Designing a minibinder against a Bacteroidota glycosyltransferase

The target is a family 4 glycosyltransferase from Bacteroidota, possibly a single domain of the full protein.

Target sequence: MIFVGRYIHEKGIDTLWESFIELQNETPSEWELWCVGKGAIEPISHPKIKHLGFIQPKDLLPTIQQTGVFVLPSFFEPWGVALHEFAAAGFPIISTPKVGATEVFVNEGKNGFFIEANNKTSLKTALKKMLSLADKDLFTMGEESVKLGANITPEIWKQSLLKLVHGV

The starting binder is a helical protein of 72 residues: SRERRYIIALLKYLEEKHKDDEEIRRLLRKVIEKLERVDDDAEELIRAARKSVIMYAALYGGEPFYELGFYD

In silico complex, binder last:
């Protein structure tokens, strides 16, 4: 699993760490949580949680090839532009409705799961569902993510501007 | 919310970046003018404009968000 973002409460990173650790204690798995970023919150120490520091998006490719699920549990993230990059890379996604891009790049049960922001139980439930999936099901979800990413074309973007000009 | 103002700033950045594409530049200018004429309670227009700038970032990258300090 991978998280990319600042280490601040608004990104939900501390809730993610707690949920992942509790789930590992209840149902041990081989999955690791990889965290890319830094911030004011001190990185938690755990054998299955890897803190990679800040990595430029262009340099993430080797890292993301070693992970299979993108998690962005933010309480407030008006844009969330990283969601497209992970969708296009074939990642199943766990995110909140508080992330602006979730509406565009997450289809519940098809390529990922919505969670309630600031809700450890909701996040833990989604993590458990994702970690219990067979590899073929994860692959199918990743293919749905690629489809959602690929549906955005220059023509679709131009039409979005035309709709804004002529009426919503 | 300040979302409308952030979207306007992003669209102005895009207008300058695409100044050599007159069709796109004109569309962006018209959208900017429309957003400038409404209040923050124009929820459907603001939501549609947000989706449009997110689509742009999907196609062309998040540089406008980074340059304006909007990237999380």
């Amino acid at each position: 699993m991978i998280f990319v973002g600042r280490y601040i409460h608004e990104k939900g990173i501390d809730t993610l760490w707690e949920s992942f650790i509790e789930l590992q204690n209840e149902t041990p798995s081989e999955w690791e949580l990889w965290c890319v970023g830094k911030g004011a919150i001190e990185p938690i120490s755990h054998p299955k949680i890897k803190h990679l520091g800040f990595i430029q998006p262009k340099d993430l490719l080797p890292t993301i090839q070693q992970t299979g699920v993108f998690v962005l549990p933010s309480f407030f993230e008006p844009w969330g532009v990283a969601l497209h990059e992970f969708a296009a890379a074939g990642f199943p996604i766990i995110s909140t409705p508080k992330v602006g891009a979730t509406e565009v790049f997450v289809n519940e049960g098809k390529n990922g799961f919505f969670i309630e922001a600031n809700n450890k139980t909701s996040l833990k439930t989604a993590l458990k569902k994702m970690l219990s999936l067979a590899d073929k099901d994860l692959f199918t979800m990743g293919e749905e993510s690629v489809k959602l990413g690929a549906n955005i074309t220059p023509e679709i973007w131009k039409q979005s501007l035309l709709k804004l000009v002529h009426g919503v | 919310s300040r979302e409308r103002r952030y979207i306007i700033a992003l669209l102005k950045y895009l207008e300058e970046k695409h100044k050599d594409d007159e069709e796109i530049r004109r569309l962006l200018r018209k959208v900017i003018e429309k957003l400038e004429r409404v209040d923050d309670d124009a929820e459907e227009l603001i939501r549609a404009a947000r989706k449009s700038v997110i689509m742009y970032a999907a196609l062309y990258g998040g540089e406008p968000f980074y340059e304006l300090g909007f990237y999380d």

The site on the target spans a loop from F76 to G80, helical positions around V81–E85 and G100–F105, and a helix running from P154 to V165. All structures and binding outcomes here are predictions, with no experimental measurement behind them. Mutations are always in the binder, and each candidate is compared with the working design, the best one so far.

1. What does L10A+R50Q do? Both original side chains rest against the target's W79. Predicted affinity is essentially unchanged, so the starting binder remains the working design. A10 still reaches W79, while Q50 hydrogen-bonds to the backbone of target P78 and touches G100. Binder F65 loses its target contacts, so gains and losses may cancel.

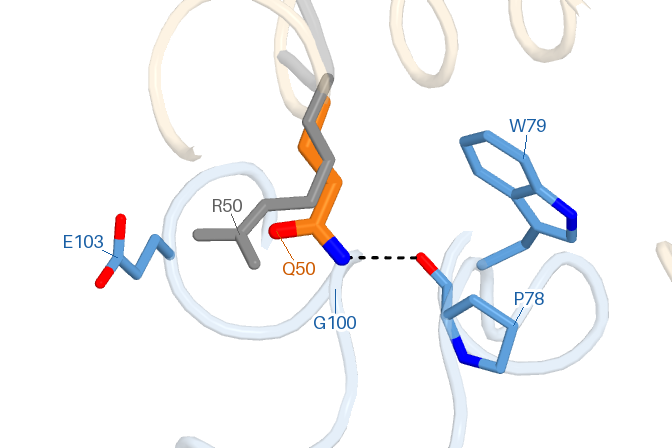
R50Q beside target P78, W79, G100 and E103, with the old side chain in gray, the new one in orange and target residues in blue. Each close-up shows one of several predicted models, with close polar atoms joined by dashes; the text counts only contacts that most of the models share.

2. How does I7V+Y56E fare? I7 lies against the target's W79, and Y56 against its W157. Predicted affinity increases, and this becomes the working design. E56 still meets W157, but V7 has no steady partner, and the binder's first helix trades W79 for target F76 and P78. Glutamate may suit position 56 by offering its carbon stem to the ring while its charge stays solvated, though this pair cannot separate the two effects.

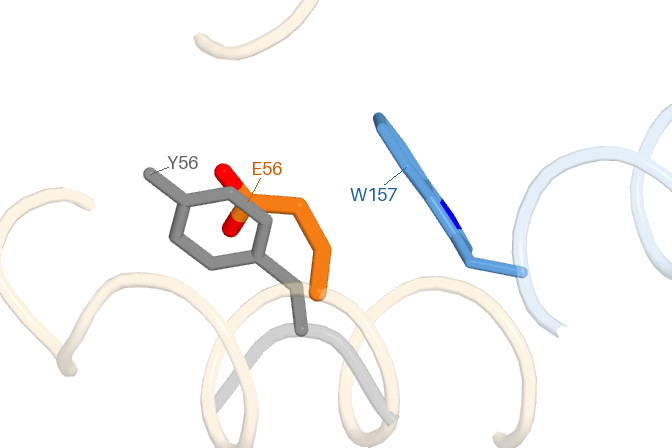
Y56E beside target W157.

3. What about L28Y+V31A in the second helix? L28 contacts target L161, and V31 contacts target L164. The candidate ranks lower. Y28 keeps L161 and adds a hydrogen bond to target W157, and A31 still touches L164, but binder E23 loses target K158. Enlarging one side chain and shrinking its neighbor may disturb how the helix sits.

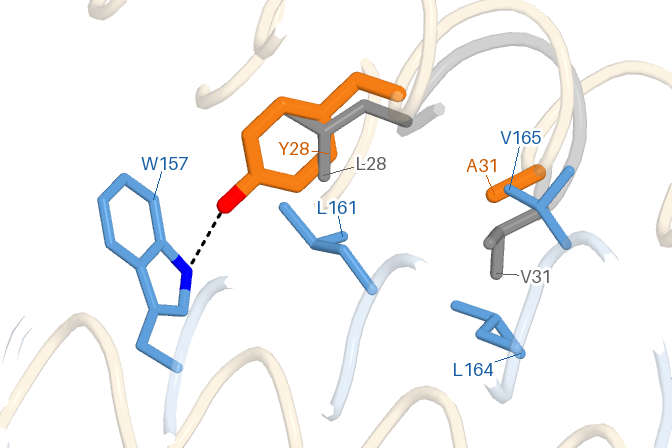
L28Y+V31A with target W157, L161, L164 and V165.

4. How does the binder respond to Y6H? Y6 sits against the target's F76 and P78. Predicted affinity decreases. H6 only grazes target W79, and the first helix shifts its contacts back toward that tryptophan. The smaller, more polar ring probably covers this hydrophobic loop less well.

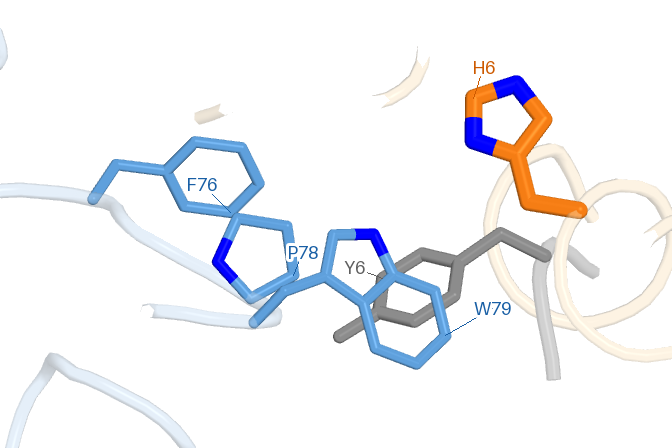
Y6H near target F76, P78 and W79.

5. What happens with E23Y+D72I, which removes two negative charges? E23 forms a salt bridge with target K158. D72 makes a backbone hydrogen bond to target R6 and lies near the like-charged target E77. This one ranks below the working design. Y23 merely brushes target L162, while I72 touches target A82 and makes a backbone hydrogen bond to K11. Losing the salt bridge may outweigh any relief from repulsion.

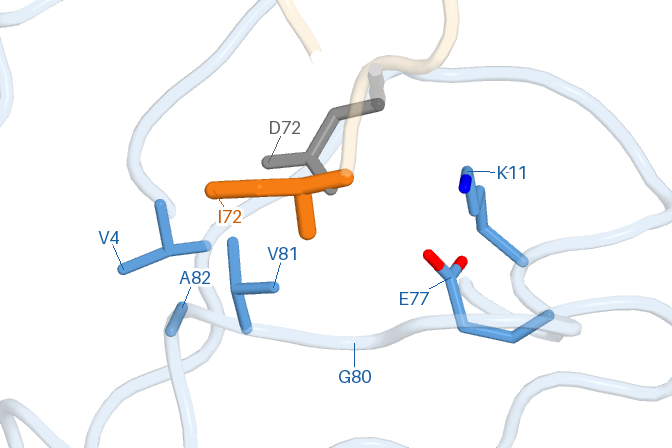
D72I among target K11, E77, G80, V81 and A82.

6. Where does L27E+I54L land? L27 covers the target's L161 and L162, and I54 fits among its W79, G100, A101 and V104. Predicted affinity goes down. E27 no longer reaches L161, and L54 misses V104. A charge on a leucine patch is a plausible cost, as is the altered branching at 54.

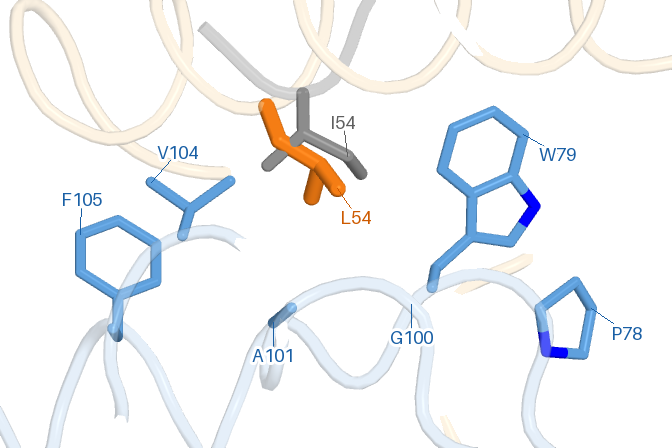
I54L among target W79, G100, A101 and V104.

7. What comes of L28R+V31L? These positions face target L161 and L164, respectively. The candidate ranks far lower, and the prediction cannot place the binder reliably, leaving no contacts to interpret. Arginine may be a poor partner for the hydrophobic surface, or the extra bulk may crowd the helix.

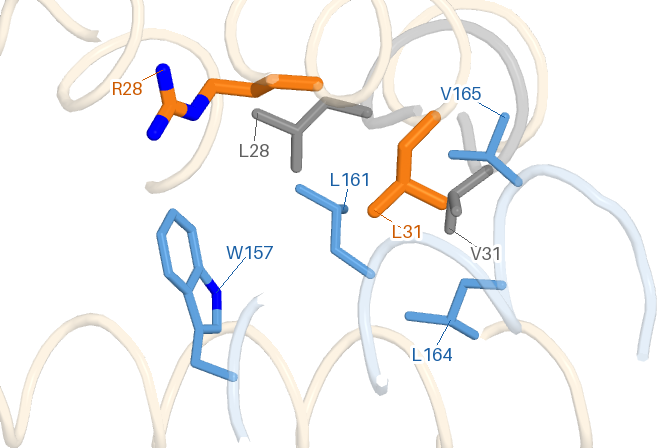
L28R+V31L with target W157, L161, L164 and V165.

8. How do the aromatic substitutions K51F+F70Y play out? K51 touches target V104, and F70 touches target P78. Predicted affinity decreases sharply. F51 retains V104, but Y70 only skims target W79, and the first helix loses target F76 and P78. Removing a positive charge near the target's E103 could also matter, although neither mutation is tested alone.

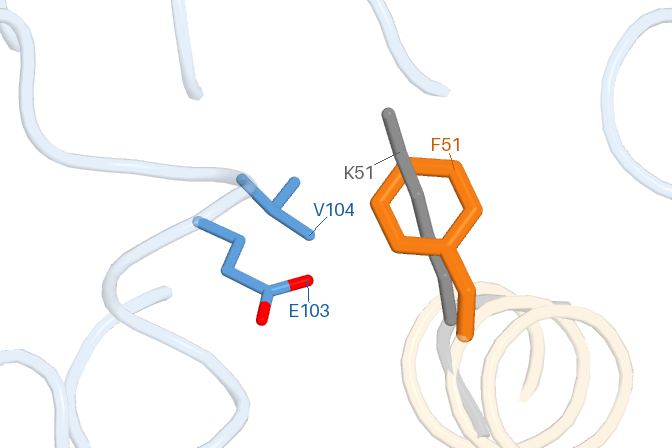
K51F beside target E103 and V104.

9. What is the effect of G62T? This glycine in the fourth helix makes only glancing contact with target W79. Predicted affinity increases greatly, and the mutation is carried forward. T62 nestles against the target's V81, H84 and E85, and hydrogen-bonds to E85. Threonine appears to fill unused space, with a methyl group for packing and a hydroxyl for the carboxylate. The first helix also returns to W79, but it does so in lower-ranked candidates too.

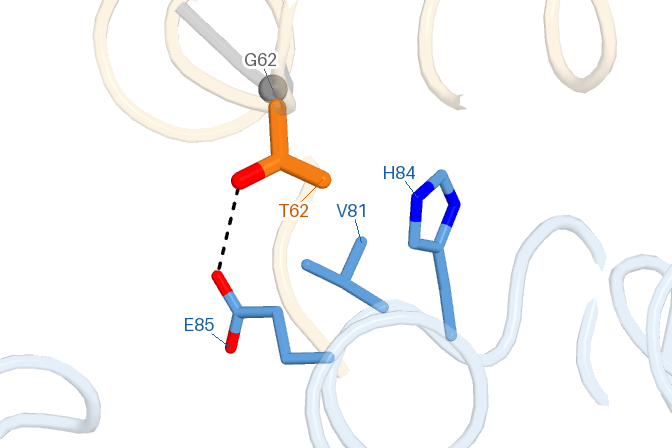
G62T with target V81, H84 and E85, the old binder laid onto the new pose.

10. How does E56L compare? E56 lies against the target's W157. The candidate ranks much lower. L56 touches the same ring, but binder H18 and Y60 lose their contacts with it, and binder I24 loses target L161. Tyrosine, glutamate and leucine all reach W157, so contact alone explains little. Glutamate may better support the arrangement of its neighbors.

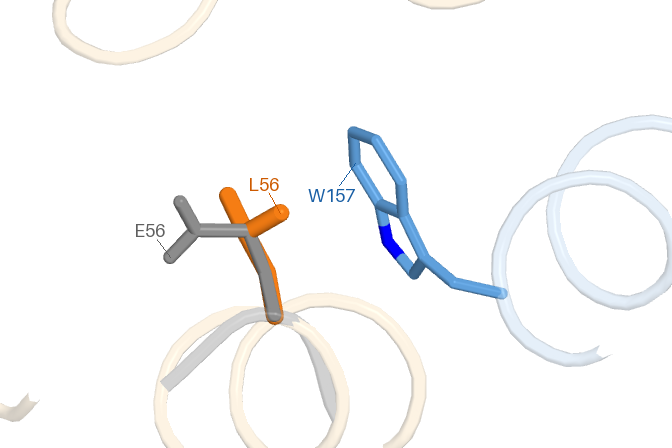
E56L beside target W157.

11. What does L10A+F70E bring? L10 rests on target W79, while F70 lightly touches target W79 and V81. There is a large decrease in predicted affinity. A10 keeps W79, and E70 hydrogen-bonds to the backbone of target G80 but sits close to target E77. Charge repulsion is the likelier culprit, since L10A was tolerated in the first candidate, albeit in a different context.

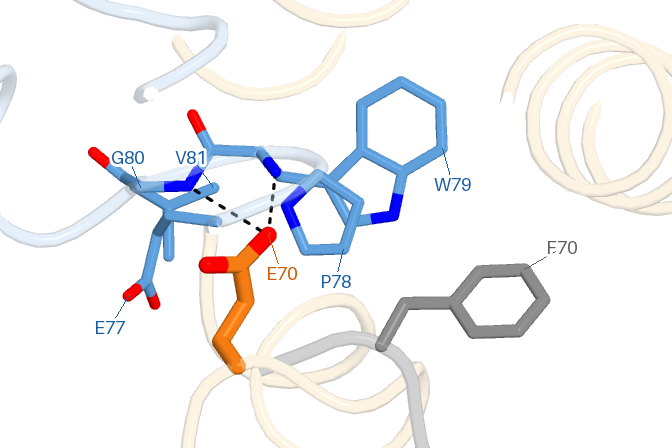
F70E near target E77, W79, G80 and V81, the old binder laid onto the new pose.

12. What follows from K34R? K34 hydrogen-bonds to the backbone of target L164 and V165. The ranking holds about level, and lysine stays. R34 keeps only the bond to L164, which suggests that either long, positive side chain can serve at the end of this target helix.

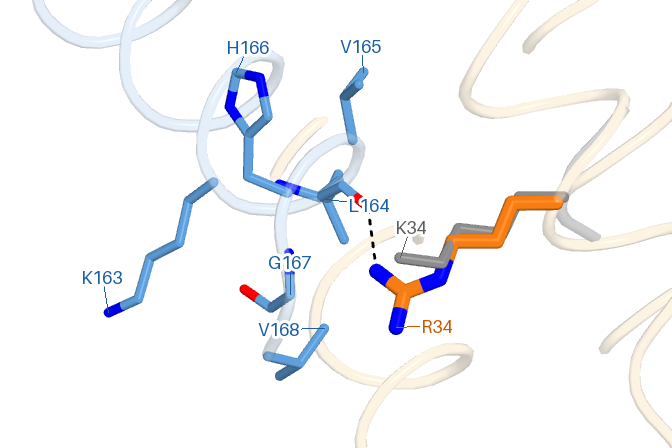
K34R beside target L164, V165 and neighboring residues.

13. And Y6T+A49Q? In the working design, Y6 only just reaches target W79, and A49 sits against target L164. This candidate ranks far lower. T6 contacts W79, Q49 still contacts L164, and binder K34 loses its bond to target V165. Those modest changes do not explain the drop, though glutamine may crowd a space suited to alanine, or tyrosine may support the binder's fold.

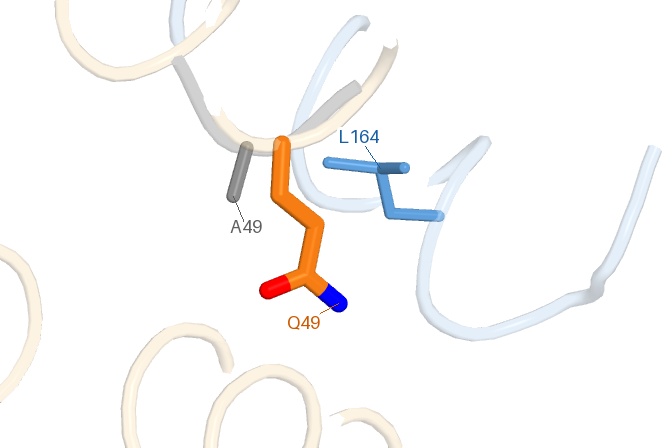
A49Q beside target L164.

14. What does V7I, a return to the starting residue, do? V7 now rests against target W79. Predicted affinity stays about the same, and valine is retained. I7 makes the same contact, so the extra carbon seems unimportant. This hints that Y56E drove the second candidate's gain, although G62T has since changed the context.

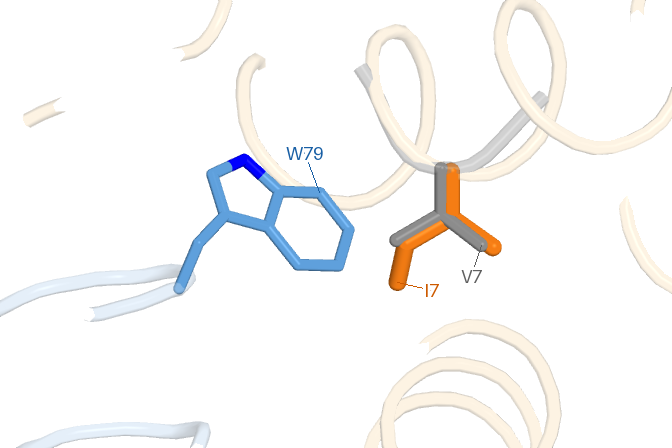
V7I beside target W79.

15. How does T62D turn out? T62 contacts the target's V81, H84 and E85, with a hydrogen bond to E85. Predicted affinity decreases steeply. D62 holds on to V81 alone, and binder Y66 loses that same valine. Aspartate lacks threonine's hydrogen-bond donor and is probably repelled by E85, so occupying the space that glycine left open is evidently not enough.

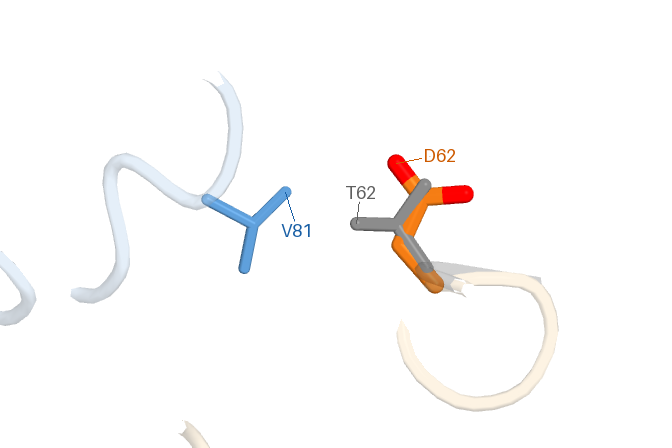
T62D beside target V81, the old binder laid onto the new pose.

16. What changes with V53L? V53 lies against the target's W79. The candidate ranks about even with the working design and is not adopted. L53 keeps that contact, and binder I54 now also touches target F105. There seems to be room for either hydrophobic side chain.

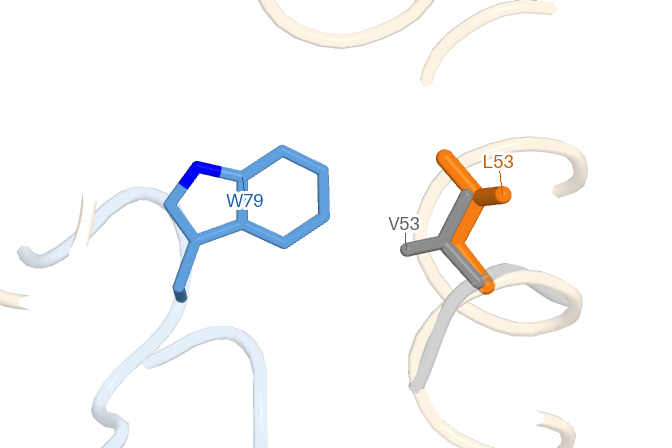
V53L beside target W79.

The best design overall carries I7V+Y56E+G62T. It ranks far higher than the starting binder and has a confidently predicted interface.

Final sequence: SRERRYVIALLKYLEEKHKDDEEIRRLLRKVIEKLERVDDDAEELIRAARKSVIMEAALYGTEPFYELGFYD

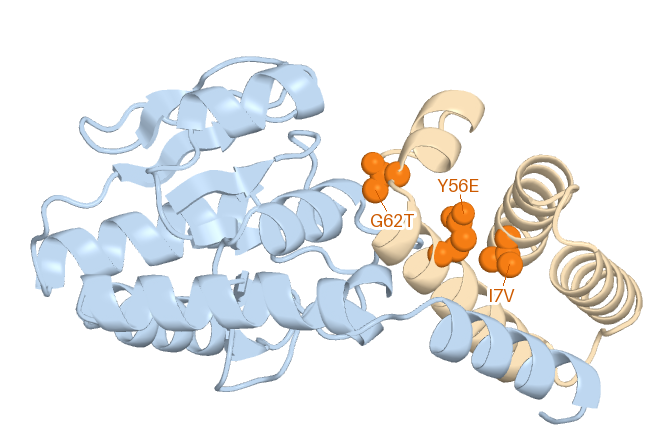
The final complex, with the target in pale blue, the binder in pale orange and side chains that differ from the start as orange spheres.

For this target, the predictions favor hydrophobic coverage of two regions. Binder V7, L10, V53, I54 and F65 surround target W79, with some freedom in size at positions 7 and 53. Binder I24, L27, L28, V31, A49, M55 and L59 cover the target helix bearing W157, L161 and L164, where S52 adds hydrogen bonds to W157 and S160.

The clearest preferences are polar: threonine at binder position 62, donating a hydrogen bond to target E85, and glutamate at 56, beside target W157. At the edges, the predicted interface pairs binder E23 with target K158 and binder R47 with target E103, and accepts lysine or arginine at 34.

The predictions disfavor aspartate at 62, leucine at 56 and histidine in place of Y6. Less certainly, because those mutations came in pairs, they argue against acid at 70 near target E77, charges at 27 or 28 facing the target's leucines, extra bulk at 49, and replacing E23 or K51 with aromatic residues.